Side-chain edits to an antibody Fv against an Actinomycetota MGMT family protein

The starting design is an antibody Fv that sits across two loops of an MGMT family protein from Actinomycetota and the helices beside them. Every structure and outcome described here is a computed prediction, with no experimental measurement behind it.

Target sequence: MSEFEEAVLAVLRSLAKGEIVTYGEVAELAGYPGRARAVGRILAISPDDLPWWRVVGAGGVLRSPDPALQAQLLDEESRIERLKRRPGSPPPAERQDPQPG

Starting design: VH: QVQLVQSGAEVKKPGASVKVSCKASGYTSSYMLINWVRQAPGQGLEWMGWILNVNSLTNYAQKVQGRVTMTADTSTSTAYMDLRSLRSDDTAVYYCARGNLGPGPNNAGRMGVWGQGTTVTVSS VL: DIVMTQTPLSLSVTPGQPASISCKSSQSLLHSNGNNYLYWYLQKPGQPPQLLIYEASNRASGVPDRFSGSGSGTDFTLKISRVEAEDVGIYYCMQVLELSRTFGQGTKVEIK

Co-folded model of the target and the binder:
């Protein structure tokens, strides 16, 4: 497993409920900006338990093999997060921005 | 080398219930979508519903809504389909199916791996 | 529910000859992401179904290249360029565009 793959998997595993990121954002957070397609390939072939539904294309386009299920899972997480929020509460913790070597 | 192994054949009377199990091995994932599909003798495939094992989210076909409950036990990697108030037209082979780890481990909706089938016969 | 209609329902083919199966959906299976969520399965005699084609045109792992899928929107075709004895069975299309999946009626393929 390459350093790139390890970094991408680490970012993907860190995604919390209610977080939605693009393939490009995952690549940037992993320290490899501009490699959105490679992130998509990692998601497609990984045997790991990854929160695949939290990763979307640019403009929010759903690209998984099951976009109806993806939409359902995102809607459920978004609804739950809205029910937990109170006026004036800080936003959920931001994902770590990995530093490229 | 994902495998789905289902429980054995059942013979039931009208009005009874049946619970079919589907145990996954070789691949372990908290994010498995398990579909249930049945096939009456000489008939085509009929989708019954799915369950997502990690959170037990379900979606049932209209025809069986209200009579079916799908559950999952993540500790044993086993999904269950419980069909109640059986009628003779529920006689079928019942399959579980999920995505596979081939090219595309996140292809859960593709139904690439199928169990061997469980014959359920409903007769008086 | 999206209705899936297959034609023909039965097909008798001389070995080595091509076969073609049509699947039509009651509404478009083309997602805004540009993919068609149409799948093809083969059920050989006495076996559970097996996946042949996913997302209209992609062969599943281990599927011979004599199988090809095409089409978009509401009209899809499965082609077998040269039918072999092992291709006997019932072919189903299925949609995964909606949470409630639906199958076509099936097309039985036999060898003459």
């Amino acid at each position: 497993m390459s350093e790139f793959e390890e970094a991408v998997l680490a970012v993907l595993r860190s995604l919390a409920k209610g977080e939605i990121v693009t393939y490009g954002e995952v690549a940037e957070l992993a320290g490899y900006p501009g490699r959105a397609r490679a992130v998509g390939r990692i998601l497609a072939i990984s045997p790991d338990d990854l929160p695949w539904w939290r990763v979307v294309g640019a403009g929010g386009v759903l690209r998984s093999p099951d976009p109806a299920l993806q939409a359902q899972l995102l809607d459920e997480e978004s609804r739950i997060e809205r029910l937990k929020r109170r006026p004036g509460s800080p936003p959920p913790a931001e994902r770590q921005d990995p530093q490229p070597g | 080398q994902v495998q789905l192994v289902q429980s054995g054949a059942e013979v039931k009377k009208p009005g009874a219930s049946v619970k079919v199990s589907c145990k996954a091995s070789g691949y372990t994932s908290s994010y498995m979508l398990i579909n249930w599909v049945r096939q009456a003798p000489g008939q085509g495939l009929e989708w019954m519903g799915w369950i997502l094992n990690v959170n037990s989210l379900t979606n049932y076909a209209q025809k069986v809504q209200g009579r079916v409950t799908m559950t999952a036990d993540t500790s044993t990697s086993t999904a269950y389909m419980d069909l109640r108030s059986l009628r003779s037209d529920d006689t079928a082979v019942y399959y579980c199916a999920r995505g596979n780890l081939g090219p595309g481990p996140n292809n859960a909706g593709r139904m690439g791996v199928w169990g061997q089938g469980t014959t359920v016969t409903v007769s008086s | 529910d999206i209705v899936m209609t297959q034609t023909p329902l039965s097909l008798s083919v001389t070995p080595g000859q091509p076969a073609s199966i049509s699947c039509k959906s009651s509404q478009s299976l083309l997602h805004s992401n540009g993919n068609n969520y149409l799948y093809w399965y083969l059920q050989k005699p006495g076996q559970p179904p097996q996946l042949l084609i996913y997302e209209a045109s992609n062969r599943a792992s281990g599927v011979p290249d004599r199988f090809s899928g095409s089409g978009s929107g509401t009209d899809f075709t499965l082609k077998i360029s040269r039918v072999e004895a092992e291709d006997v069975g019932i072919y189903y299309c299925m949609q995964v565009l909606e949470l409630s999946r639906t199958f076509g009626q099936g097309t039985k393929v036999e060898i003459k």

Residues are numbered sequentially along each chain, and binder residues are marked heavy or light. In CDR-H1, heavy S29 and S30 hydrogen-bond to target D49, while heavy Y31 rests against target D49, L50 and W53. Heavy L33, W50 and L52 cover the helical leucines L69 and L73 of the target. Light N33 and Y37 hydrogen-bond to the backbone of target L62 and S64, respectively, and light R101 forms a salt bridge with target D66. Each design is built from and compared with the reference, the best design so far.

Light V96I is predicted to stabilize the complex. The CDR-L3 valine only grazes target P65 and D66, whereas isoleucine packs against D66, probably because its extra carbon closes a small gap. Heavy P103 also gains contact with target P47 and D48. This design becomes the reference.

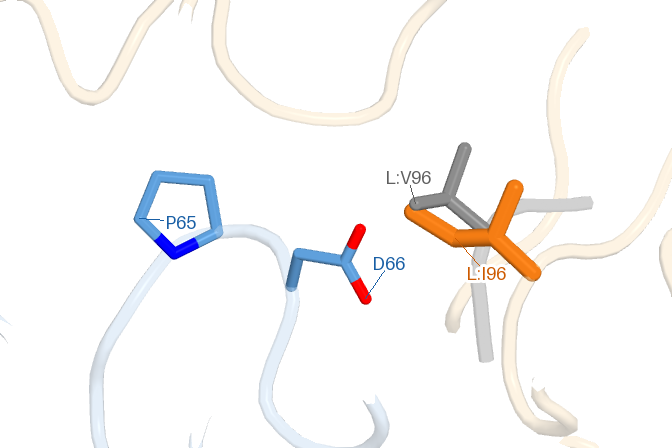
Light V96I near target P65 and D66, with the old side chain in gray, the new one in orange and target residues in blue. These views use one predicted model apiece and draw its polar contacts as dashes; the description keeps to bonds found in a majority of the models.

Heavy P103V and P105Y with light N33L give a large predicted loss. In the reference, the two CDR-H3 prolines lie against target A44, S46 to D48 and P65, and light N33 bonds to the target L62 backbone. Replacing prolines may loosen the loop, and a leucine side chain cannot hydrogen-bond, but the variant cannot be placed reliably, so both explanations are tentative.

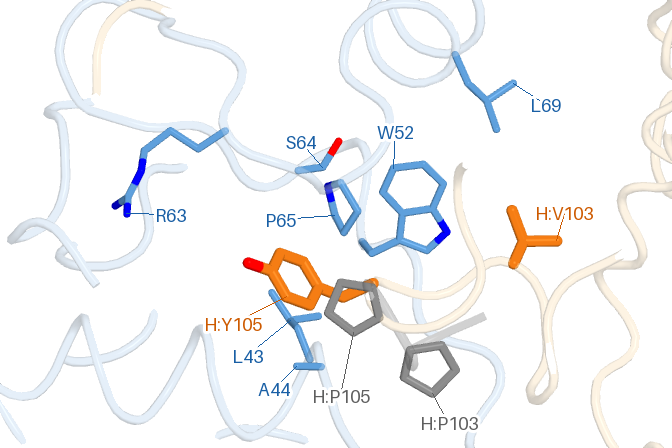
Heavy P105Y and P103V among target residues including A44, W52 and P65.

With heavy V54L and light S32E, predicted affinity rises. Neither original residue touches the target consistently. The longer leucine reaches target W53, and the glutamate lies against target V61. Either contact could account for the gain, which comes although heavy P103 leaves target P47 and D48. Both edits enter the reference.

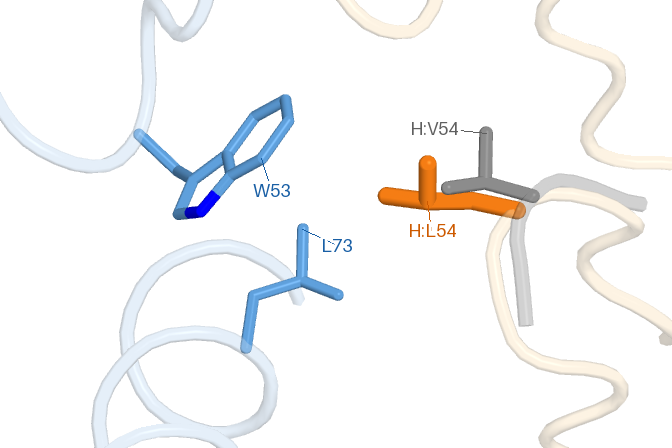
Heavy V54L beside target W53 and L73.

Heavy P103Y with light H31F and R101K is expected to hurt substantially. The tyrosine adds a hydrogen bond to the target W52 backbone, the phenylalanine stays on target L62 and P67, and the lysine keeps the salt bridge to target D66. However, light E32 loses target V61 and light I96 loses target D66, suggesting that the light chain sits less well.

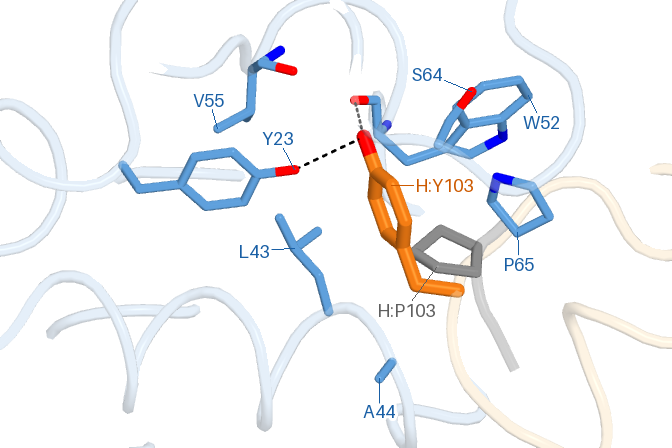
Heavy P103Y with target residues including L43, W52 and P65.

Heavy S30N, G104S and R110D leave predicted affinity about the same. Heavy N30 retains only its backbone bond to target D49, and heavy position 104 still just brushes target A44. Heavy D110 replaces a salt bridge to target D66 with a nearby like charge. The contacts do not explain why this is tolerated, and the reference is kept.

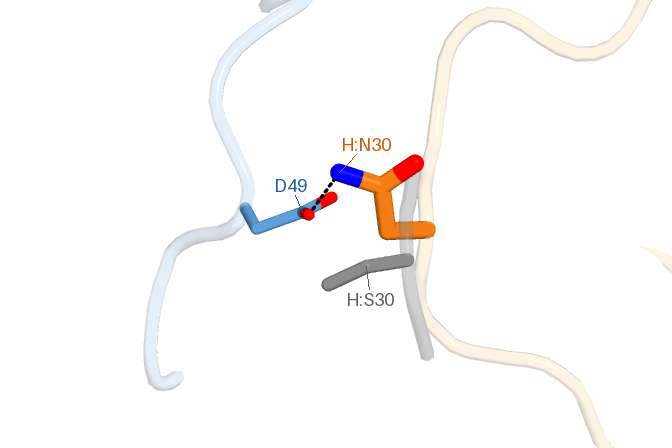
Heavy S30N next to target D49.

Light H31F and E98F are predicted to destabilize the complex greatly. Light F31 contacts target L62 and P67 as the histidine does, and light position 98 remains at the fringe of target A68, so the contacts offer no clear cause. Light H31F now appears in two large losses, hinting that the polar ring matters, though neither isolates it.

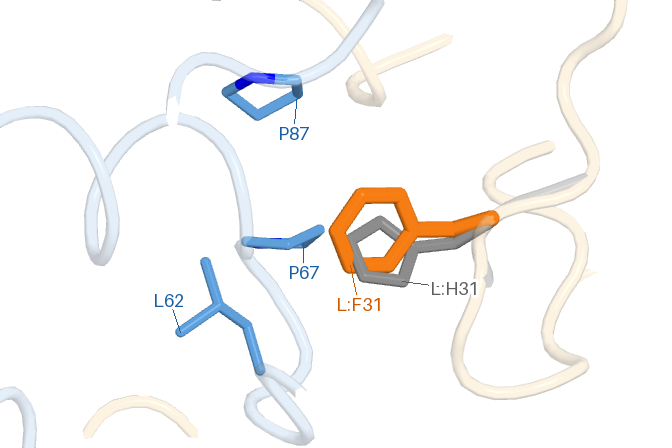
Light H31F near target L62 and P67, with the old binder overlaid on the new pose.

Combining heavy L54F with light H31E and L99Y is expected to give a much weaker binder. The replaced residues cover target W53, L62 and P67, and A68 and Q72, respectively. Larger rings may crowd their sites, and glutamate seems ill suited to a nonpolar patch, but the modelled arrangement is too uncertain to confirm this.

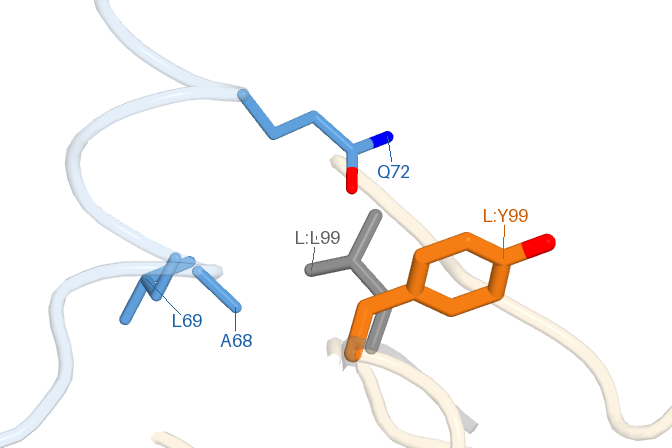
Light L99Y beside target A68, L69 and Q72.

Heavy L54V, N55L and L101I bring a predicted gain. The restored valine touches both target W53 and L73. Heavy L55 packs along target E76 and E77, plausibly on their aliphatic portions, where asparagine hardly reaches the helix. Heavy I101 keeps the backbone bond to target W52 but loses the packing there. Heavy Y31 also gains packing and a hydrogen bond at target L50, and heavy L52 reaches target L69. A closer fit of CDR-H2 is a likely reason, and all three edits pass into the reference.

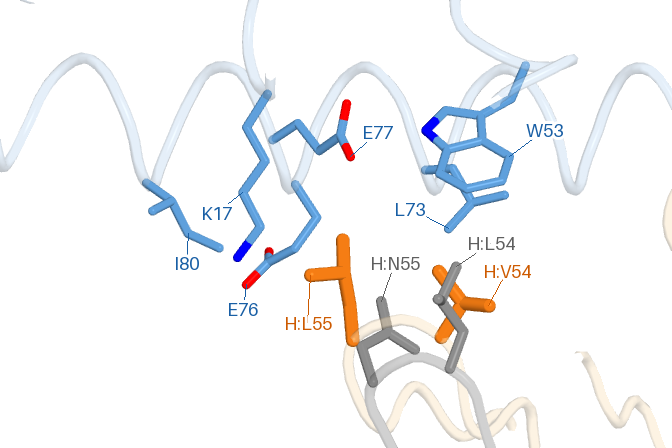
Heavy N55L and L54V with target residues including W53, L73, E76 and E77.

With heavy Y31D alone, predicted affinity falls. Tyrosine bonds to the backbone of target D49 and L50 and leans on target W53, while aspartate makes only glancing contact with target D49 and W52. CDR-H3 contacts also rearrange. The site appears to favor a long aromatic side chain with a polar tip.

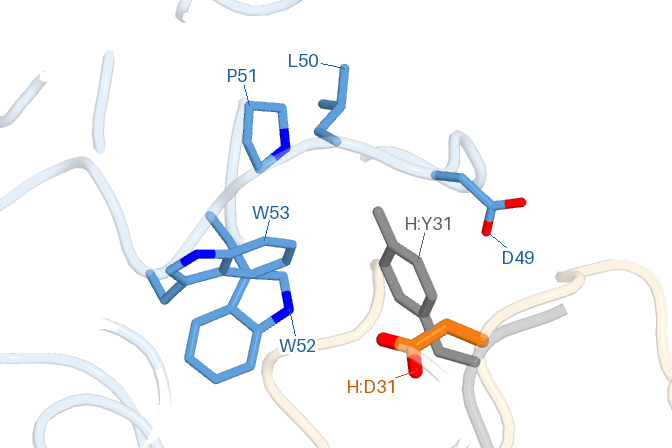
Heavy Y31D beside target D49 through W53.

Heavy S30R and P105V with light I96L produce a large predicted loss. Arginine gives up the side-chain bond to target D49, and valine meets target W52 instead of I45, S46 and P47. Light L96 still touches target D66. The binder shifts and heavy Y31 loses target L50, so the cost may be spread across the interface.

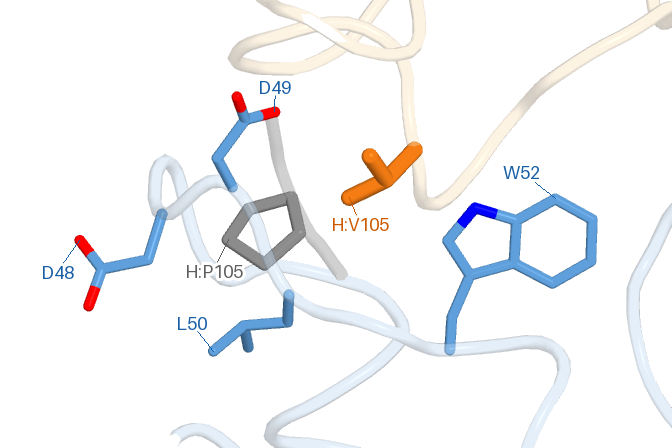
Heavy P105V near target D48, D49, L50 and W52, with the old binder overlaid on the new pose.

Heavy Y31S and L57G with light I96L are expected to hurt considerably. Serine bonds to target D49 but no longer covers target L50 or W53. Glycine abandons target Q72, L73 and E76, and neighboring CDR-H2 residues also lose helix contacts. Light L96 now only skims target D66. Reduced packing at several sites probably underlies the result.

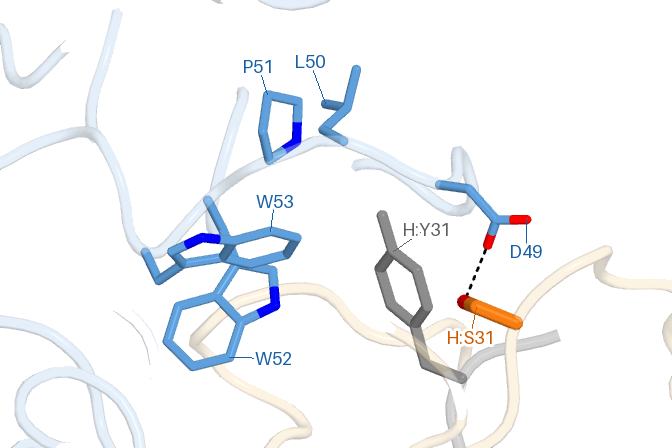
Heavy Y31S alongside target D49 through W53.

For heavy Y31T and G102W with light N33Y, predicted affinity falls sharply. The edits replace two side chains that bond to target backbone and put a bulky ring where glycine lightly touches target W52 and P65. Crowding is possible, but no dependable structure emerges to show it.

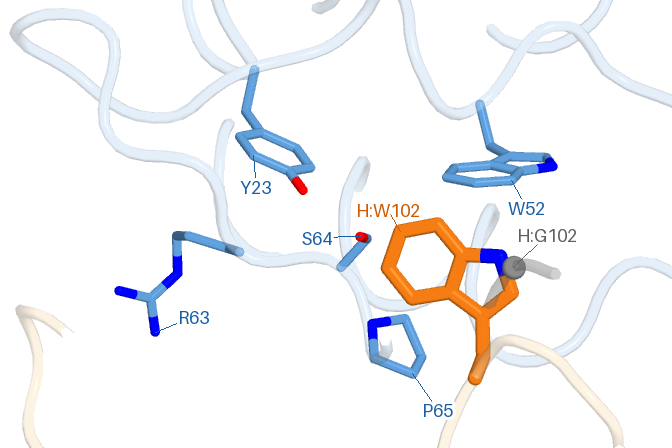
Heavy G102W near target W52, R63 and P65, with the variant overlaid on the earlier design's pose.

Heavy Y31S and V54T are expected to make a weaker binder. Serine scarcely reaches target D49, and threonine, valine's polar counterpart, loses target W53 and L73. The binder moves, and heavy S30 releases target D49. This is consistent with a need for nonpolar surface around target W53.

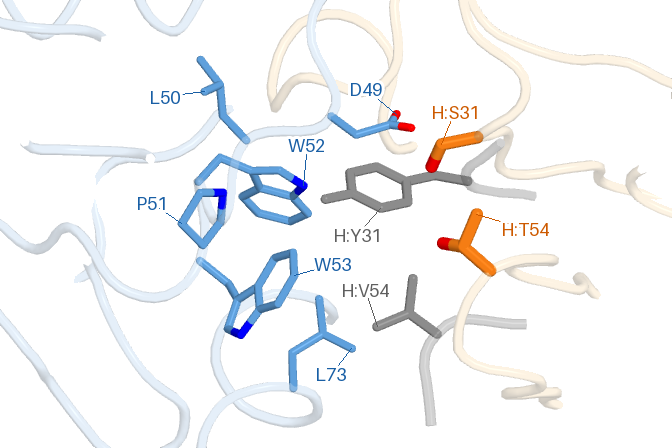
Heavy Y31S and V54T with target D49 through W53 and L73.

Heavy S30D and G102V with light Y37N are predicted to destabilize the complex severely. Aspartate places a negative charge beside target D49, and valine makes only marginal contact with target A44 and I45. Light N37 keeps target P67 but loses P65 and the bond to the S64 backbone. Repulsion and shorter reach may both contribute.

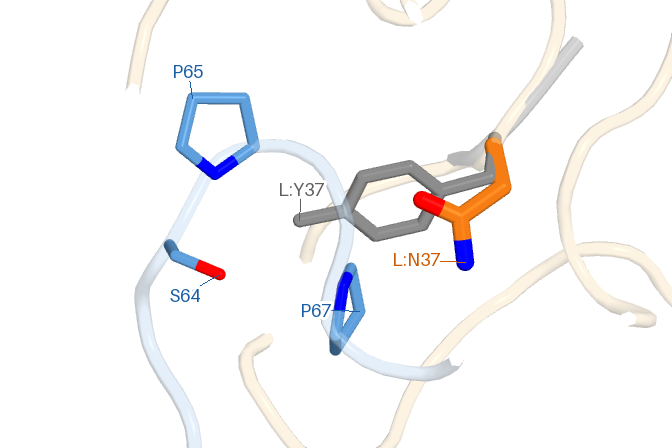
Light Y37N beside target S64, P65 and P67.

Heavy S29K with light L99S gives a steep predicted loss. Lysine trades the bond to target D49 for bonds to the P47 and D48 backbone. Serine bonds to target Q72 in place of leucine's packing on A68 and Q72. Heavy Y31 and L52 lose target L50 and L69, respectively, and the new polar contacts apparently fail to compensate.

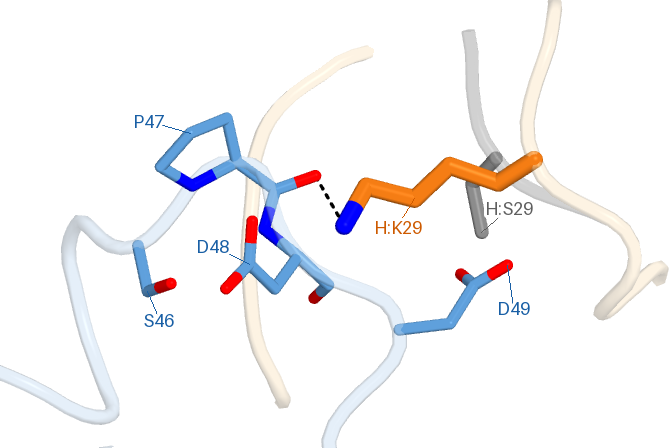
Heavy S29K near target S46 through D49.

Light N33G is expected to hurt. The asparagine's bond to the target L62 backbone disappears, and the glycine backbone bonds to target R63 instead. The substitute bond may be poorer, or glycine may make CDR-L1 too flexible. The reference stands.

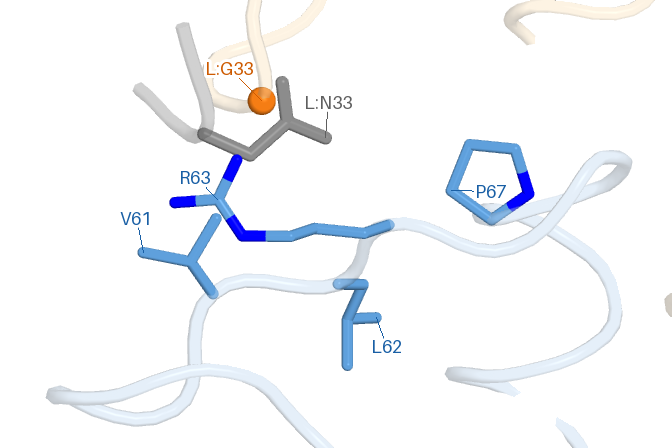
Light N33G with target V61, L62, R63 and P67.

The best design carries heavy N55L and L101I and light S32E and V96I, with heavy position 54 back at valine. It is predicted to bind far more strongly than the starting design, and its interface is modelled with confidence.

Final design: VH: QVQLVQSGAEVKKPGASVKVSCKASGYTSSYMLINWVRQAPGQGLEWMGWILNVLSLTNYAQKVQGRVTMTADTSTSTAYMDLRSLRSDDTAVYYCARGNIGPGPNNAGRMGVWGQGTTVTVSS VL: DIVMTQTPLSLSVTPGQPASISCKSSQSLLHENGNNYLYWYLQKPGQPPQLLIYEASNRASGVPDRFSGSGSGTDFTLKISRVEAEDVGIYYCMQILELSRTFGQGTKVEIK

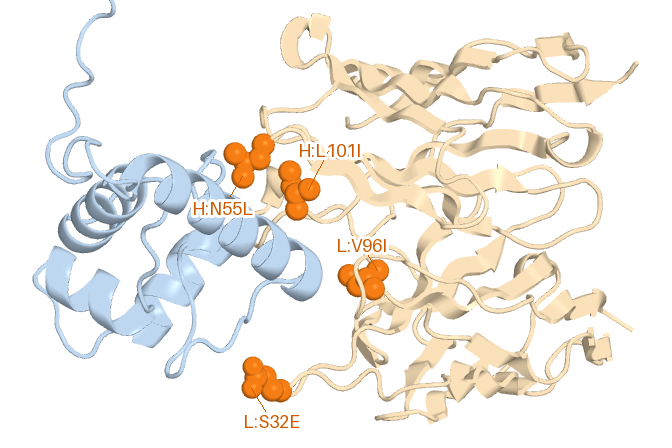
The final complex, with the target in pale blue, the binder in pale orange and side chains that differ from the start as orange spheres.

The predictions favor a binder that hydrogen-bonds to the target's loops and lays aliphatic side chains along its L69 to E77 stretch. Single edits give the clearest preferences: tyrosine at heavy 31 for target D49, L50 and W53, asparagine at light 33 for the target L62 backbone, and isoleucine at light 96 for target D66. Combined edits suggest serines at heavy 29 and 30, valine or leucine at heavy 54, and leucines at heavy 55, heavy 57 and light 99. They also support light H31, E32 and Y37 along target V61 to P67.

The predictions disfavor shortening heavy Y31 or light N33. Less certainly, they disfavor replacing the CDR-H3 prolines, enlarging heavy G102, and exchanging established nonpolar packing for an extra hydrogen bond.